Student: The target is a nuclear transport factor 2 family protein from Phenylobacterium sp.

Target sequence: MPSQDDTRLTLERYAAAWLKGDLPTLSALYADDIVFTYLGQHGLAGRHEGKPRALAALAEFTRRTGRRLKAVTDVMAGPNLGALVVREAMGPDAVEVTRVLVYTVRGGLMRTCTIYDEDPALIDRLVGDKPL

Starting nanobody, numbered sequentially along the chain: QVQLQESGGGLVQPGGSLRLSCAASGSISNIFYTGWYRQAPGKQREQVATILFNGSTIYADSVKGRFTISRDNAKNTVYLQMNSLKPEDTAVYYCNALLLGGGGRSRESWGQGTQVTVSS

Predicted complex (target, then binder):
Amino acid sequence: MPSQDDTRLTLERYAAAWLKGDLPTLSALYADDIVFTYLGQHGLAGRHEGKPRALAALAEFTRRTGRRLKAVTDVMAGPNLGALVVREAMGPDAVEVTRVLVYTVRGGLMRTCTIYDEDPALIDRLVGDKPL
Amino acid sequence: QVQLQESGGGLVQPGGSLRLSCAASGSISNIFYTGWYRQAPGKQREQVATILFNGSTIYADSVKGRFTISRDNAKNTVYLQMNSLKPEDTAVYYCNALLLGGGGRSRESWGQGTQVTVSS
Repeated sequence: MPSQDDTRLTLERYAAAWLKGDLPTLSALYADDIVFTYLGQHGLAGRHEGKPRALAALAEFTRRTGRRLKAVTDVMAGPNLGALVVREAMGPDAVEVTRVLVYTVRGGLMRTCTIYDEDPALIDRLVGDKPL
Repeated sequence: QVQLQESGGGLVQPGGSLRLSCAASGSISNIFYTGWYRQAPGKQREQVATILFNGSTIYADSVKGRFTISRDNAKNTVYLQMNSLKPEDTAVYYCNALLLGGGGRSRESWGQGTQVTVSS
């Protein structure tokens, strides 16, 4: 079942759903046991295991950073690993940054996601120290 | 604009139960989660229980097994059933909703809060 085509299709569906705000589709593309990882030195940093915690962490990150997706600039897919390269506006000044979201995909579902930020210091400041 | 109205707070003895209600009205499309936070005097506001749009729930460790969050979608109302209440549960409880739109744009609404007091 894992393949470069399967990974690409899944990421393309996720990106399209993200651009539209299609919450049911976004949630359906996560495996029940997804692990979502933020890097950095902020209160949401680390591993969030399971779909409920992953969705809550994603929502809380969005609330704190005010982030808005400006573009999906690339979709990269191998047989086991894929990435979305995106531009997002962050904070009250709408600072645009690149983010790379690296996924493992199996059976058309996202099983892990690790987030790499162009400007980790900005993210640390916007998120703050409060845990989930 | 979403408006949240809490009810159900009050005074109760240790070991007792209360049920809080949070009714949502207004432009309620795309609610990502609704939940309860609490704040005791001199403490930071803390998450208590959250129910997401897909029915998934998250509880603070301090209330797990004692509190249950649920939702009636027909009434746009979220409930917090609080059992086995302790003096440490004394706080103002706030209902909160987060809405997400296209591109991840978020809006947040808070209720006015309802007092829960657990005392002998």

All structures and binding outcomes here are computed predictions, not measurements.

Would the F32Y variant bind the target more weakly than the starting nanobody, or more strongly?

Tutor: More strongly, the prediction says. In CDR1, phenylalanine rests against target L23, L55 and A59. Tyrosine keeps those contacts and adds a hydrogen bond to the L55 backbone, which probably explains the gain. This variant becomes the parent sequence.

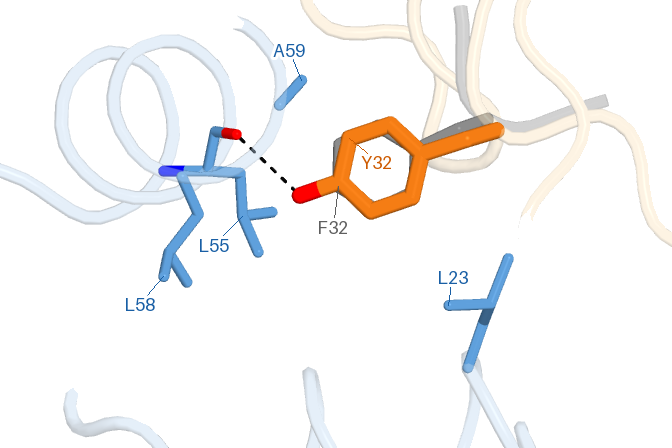
F32Y, with the old side chain gray, the new one orange, and target L23, L55, L58 and A59 blue. In every panel, a dashed line is a polar contact in that particular model; the text counts only contacts that most of the models share.

Student: Is the Y32W variant expected to keep, gain or lose binding?

Tutor: It is expected to keep it. Tryptophan retains target L23 and A59 and reaches L58, but gives up the packing and hydrogen bond with L55. The trade seems to even out, despite new contacts elsewhere, and the parent sequence keeps Y32.

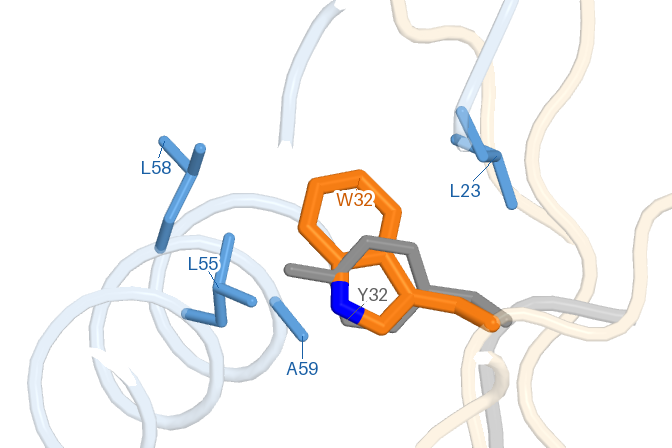
Y32W beside target L23, L55, L58 and A59.

Student: Tell me whether the F53Y/E108I variant gains or loses affinity.

Tutor: It loses a great deal of predicted affinity. Binder F53 in CDR2 lies against target L23, S27 and L55, while E108 in CDR3 forms a salt bridge with target R63. The variant cannot be placed reliably, so its contacts are unknown. Isoleucine cannot pair with a charge, and tyrosine's hydroxyl may fit poorly among leucines, but either mutation could be responsible.

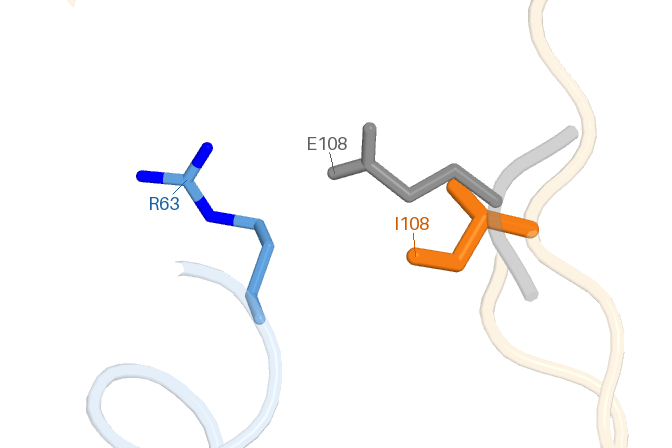
E108I near target R63, with the variant laid onto the parent's pose.

Student: How should the I31F/I58V variant rank against the parent sequence?

Tutor: Far below it in predicted binding. Binder I31 only grazes target L23, and binder I58 sits against target A56. No trustworthy binding arrangement emerges for the variant. Phenylalanine might crowd CDR1, or valine might fall short of the target, but the effects cannot be separated.

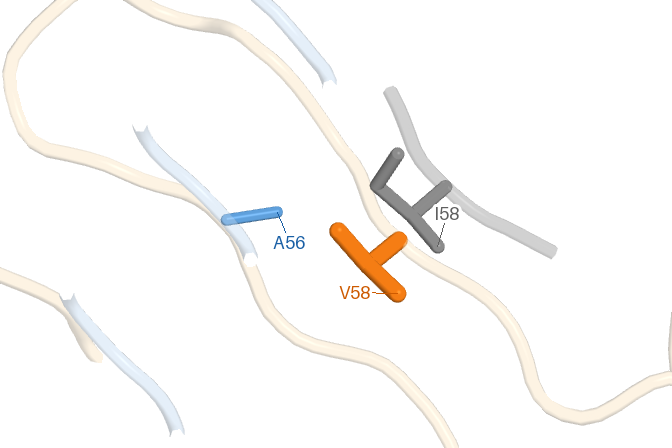
I58V beside target A56.

Student: Y32D would impair recognition of the target. True?

Tutor: True, modelled recognition suffers severely, and the variant finds no convincing position on the target. Aspartate probably fails because it replaces the ring that covers target L23, L55 and A59 with a short, charged group that is costly to bury.

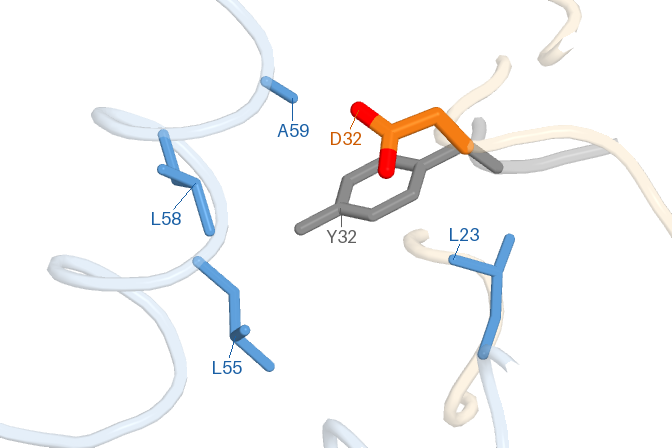
Y32D beside target L23, L55, L58 and A59.

Student: Would G102P make binding weaker or stronger?

Tutor: Stronger, by prediction. This CDR3 glycine skims target W18, L19, K20 and G21, whereas proline settles against K20. Its ring also restricts the backbone, which may hold the loop in a useful shape. G102P joins the parent sequence.

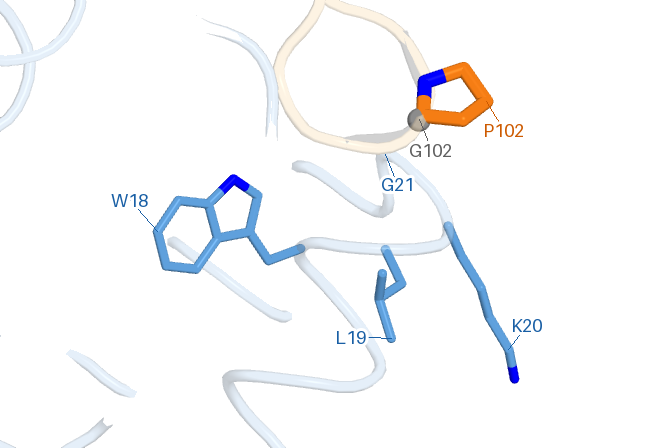
G102P beside target W18, L19, K20 and G21.

Student: Should I expect the S56L/G103S variant to keep, gain or lose binding?

Tutor: Expect a large loss. Binder L56 keeps serine's contact with target P52 and adds K51. Binder S103 keeps glycine's backbone-to-backbone hydrogen bonds with target W18, L19 and L69 and packs against L69, though another bond to W18 disappears. These changes hardly explain so large a drop. The loop may need glycine at 103, but that mutation is not isolated.

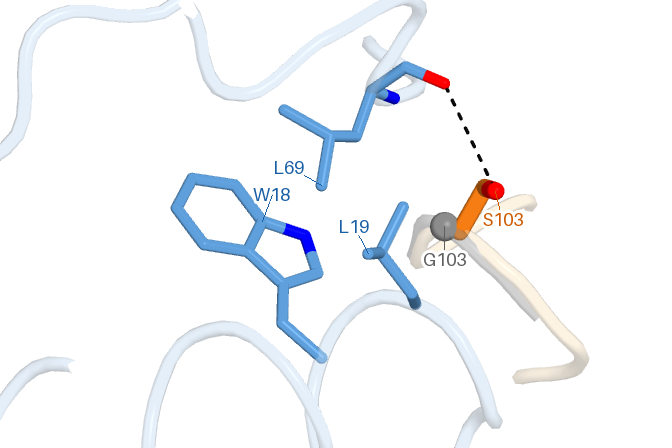
G103S beside target W18, L19 and L69.

Student: Does the S56G variant gain or lose affinity?

Tutor: Neither; predicted affinity is about unchanged. Glycine gives up most of serine's contact with target P52, while binder L52 now meets that proline. The serine side chain appears dispensable, but the parent sequence retains it.

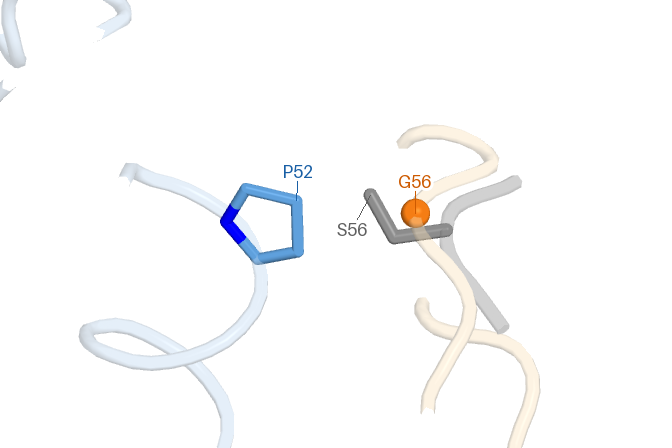
S56G beside target P52.

Student: Where does the P102Q variant rank against the parent sequence?

Tutor: Below it in computed binding. Glutamine leans on target K20 as proline does, so contacts do not explain the loss. The result fits the idea that proline helps by shaping the loop, and P102 stays.

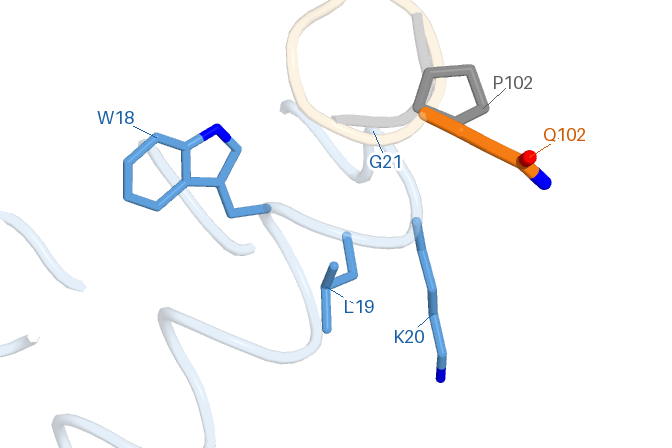
P102Q beside target W18, L19, K20 and G21.

Student: N54T/I58F would impair recognition. True?

Tutor: Not true; predicted recognition improves. Binder position 54 makes only glancing contact either way. At 58, isoleucine by now just brushes target P52 and A56, whereas phenylalanine packs against both. Binder N30 also gains a hydrogen bond to the target G21 backbone. The ring's longer reach is a plausible cause, but neither mutation is tested alone. Both enter the parent sequence.

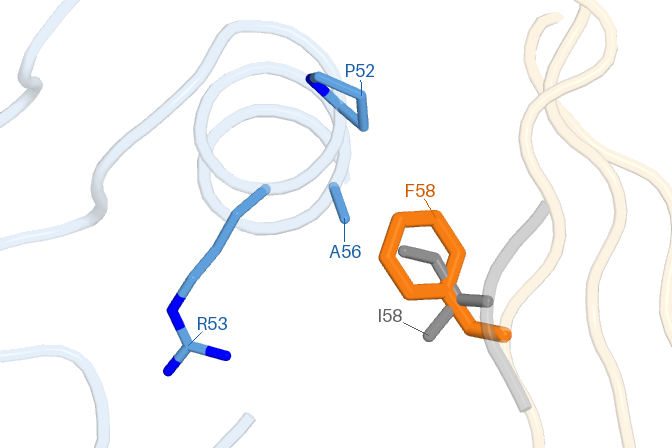
I58F beside target P52, R53 and A56.

Student: Would the R107S variant bind more weakly or more strongly?

Tutor: Probably neither; the predictions are roughly equal. Neither residue at this CDR3 position touches the target consistently. The bond from binder N30 to target G21 and the salt bridge from binder E108 to target R63 drop out without evident cost. R107 stays.

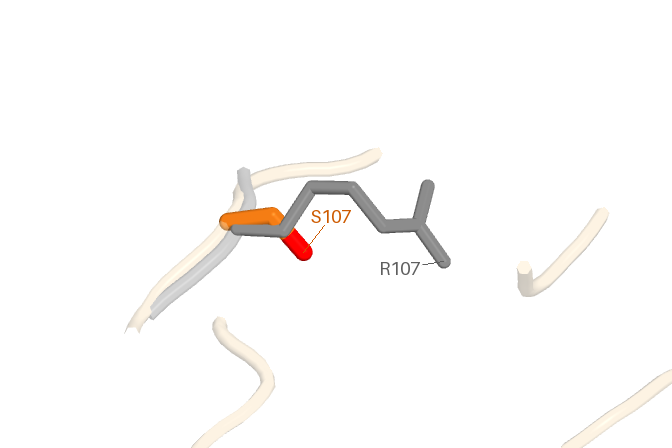
R107S, with no target residue close enough to draw.

Student: Is the G101E variant likely to keep, gain or lose binding?

Tutor: It is predicted to lose heavily. Both residues only graze target G21, but hydrogen bonds vanish between binder N30 and target G21, and between binder G103 and target W18. A negative charge here may unsettle the neighbouring loops. The parent sequence keeps G101.

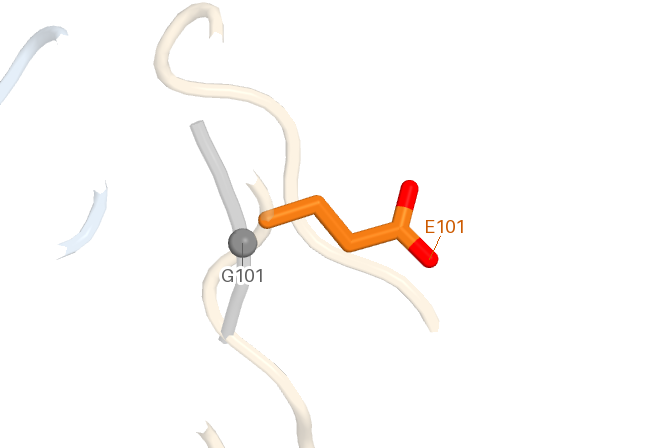
G101E, with no target residue near enough to show.

Student: Tell me whether the I28T variant gains or loses affinity.

Tutor: Neither, as modelled. This CDR1 position has no lasting contact with the target before or after, which probably explains the indifference. The mutation is not carried forward.

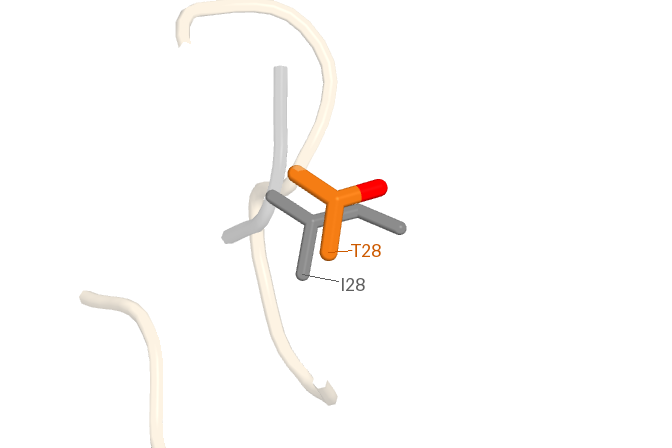
I28T, with no target residue within drawing range.

Student: How does Y32W rank against the present parent sequence?

Tutor: Above it in predicted binding. Tryptophan now spans target W18, L23, L58, A59 and T62, and keeps the hydrogen bond to the L55 backbone, though not the packing against L55. Binder Y33 gains a hydrogen bond to target E60, while binder P102 and G103 lose contacts with target K20 and W18, respectively. The same mutation is neutral before G102P and N54T/I58F, so those changes may let the larger ring seat better. W32 enters the parent sequence.

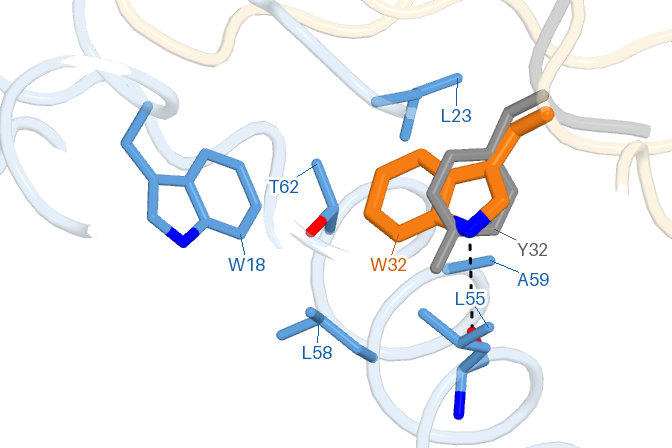
Y32W beside target W18, L23, L55, L58, A59 and T62.

Student: G101L would impair recognition. True?

Tutor: Not true; modelled recognition holds steady. Leucine, like glycine, scarcely meets target G21. Since a larger residue is tolerated, glutamate's problem is more likely charge than size. G101 remains.

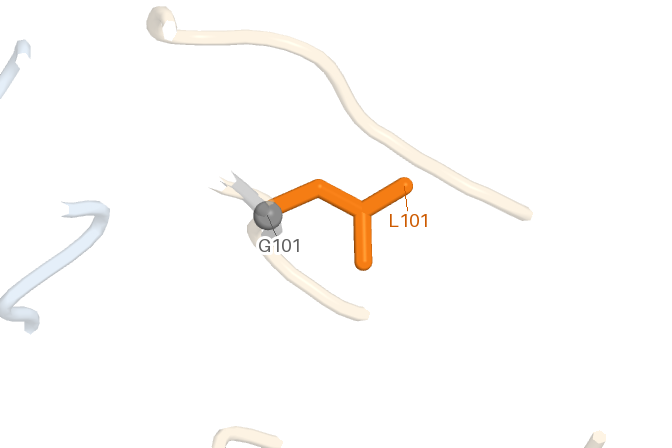
G101L, with no target residue close enough to draw.

Student: Would the L98K variant bind more weakly or more strongly?

Tutor: Much more weakly, by prediction. This CDR3 leucine packs against target A59 and R63, whereas lysine hardly reaches R63. Binder L52 and S56 also lose their packing against target P52. A positive charge beside arginine is probably a poor substitute for a nonpolar contact, and L98 stays.

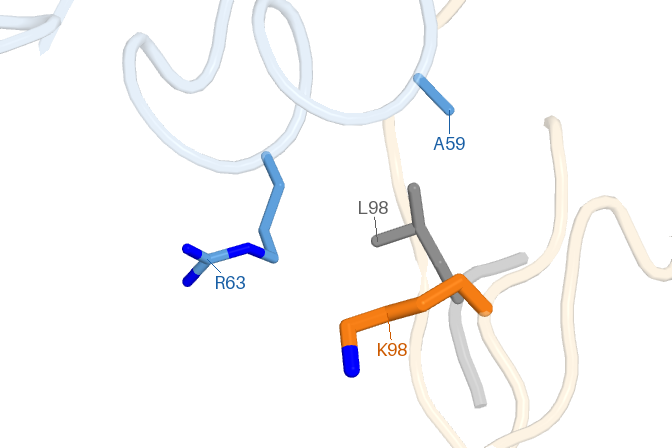
L98K beside target A59 and R63.

Student: Is the N30T variant expected to keep, gain or lose binding?

Tutor: It is expected to keep it. Asparagine bonds to the target G21 backbone and rests on target L23, while threonine only brushes L23. Those contacts appear to contribute little, and the parent sequence is unchanged.

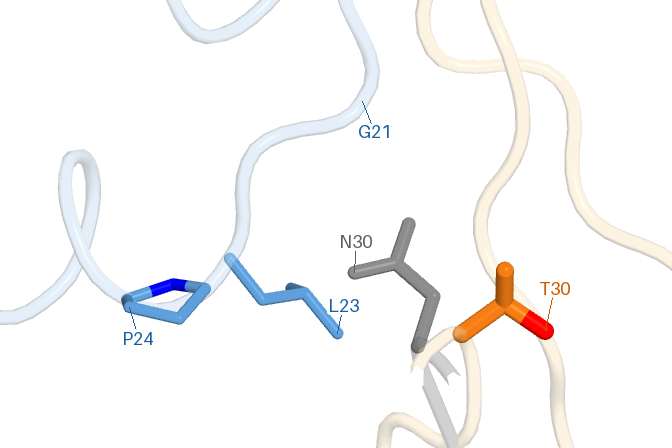
N30T beside target G21, L23 and P24.

Student: Which design is best overall?

Tutor: The one carrying F32W/N54T/I58F/G102P relative to the start. Its predicted binding is far better, and its interface is modelled with confidence.

Final sequence: QVQLQESGGGLVQPGGSLRLSCAASGSISNIWYTGWYRQAPGKQREQVATILFTGSTFYADSVKGRFTISRDNAKNTVYLQMNSLKPEDTAVYYCNALLLGPGGRSRESWGQGTQVTVSS

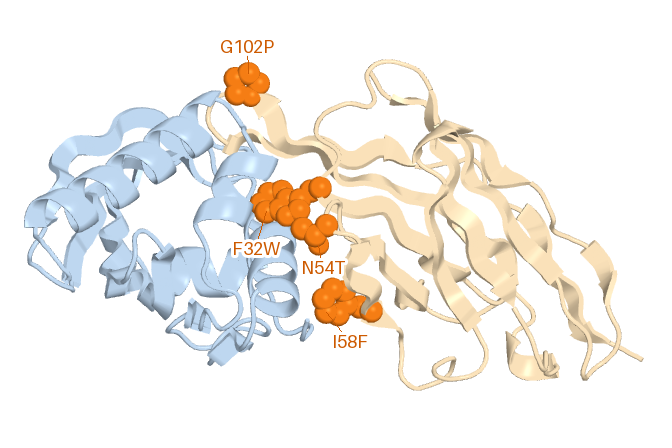
The final complex, with the target pale blue, the binder pale orange, and side chains that differ from the start as orange spheres.

Student: What does this target want from a binder?

Tutor: The predictions favor nonpolar packing against its helices. Binder position 32 wants an aromatic ring that covers target L23 and A59 and can hydrogen-bond to the L55 backbone, with tryptophan best in the final context. Binder F58, introduced alongside T54, covers target P52, R53 and A56, and binder L98 suits target A59 and R63.

In CDR3, they favor proline at 102, next to binder G103 and G104, whose backbones pair with target W18, L19 and L69. Keeping binder F53, G103 and E108 is prudent, although each is changed only alongside another mutation. Binder positions 28, 30, 56 and 107 each tolerate a substitution without benefit.

The predictions argue against aspartate at binder position 32, lysine at 98 and glutamate at 101, all of which bring charge into or beside the interface. They also suggest revisiting a neutral mutation once other parts of the interface have changed.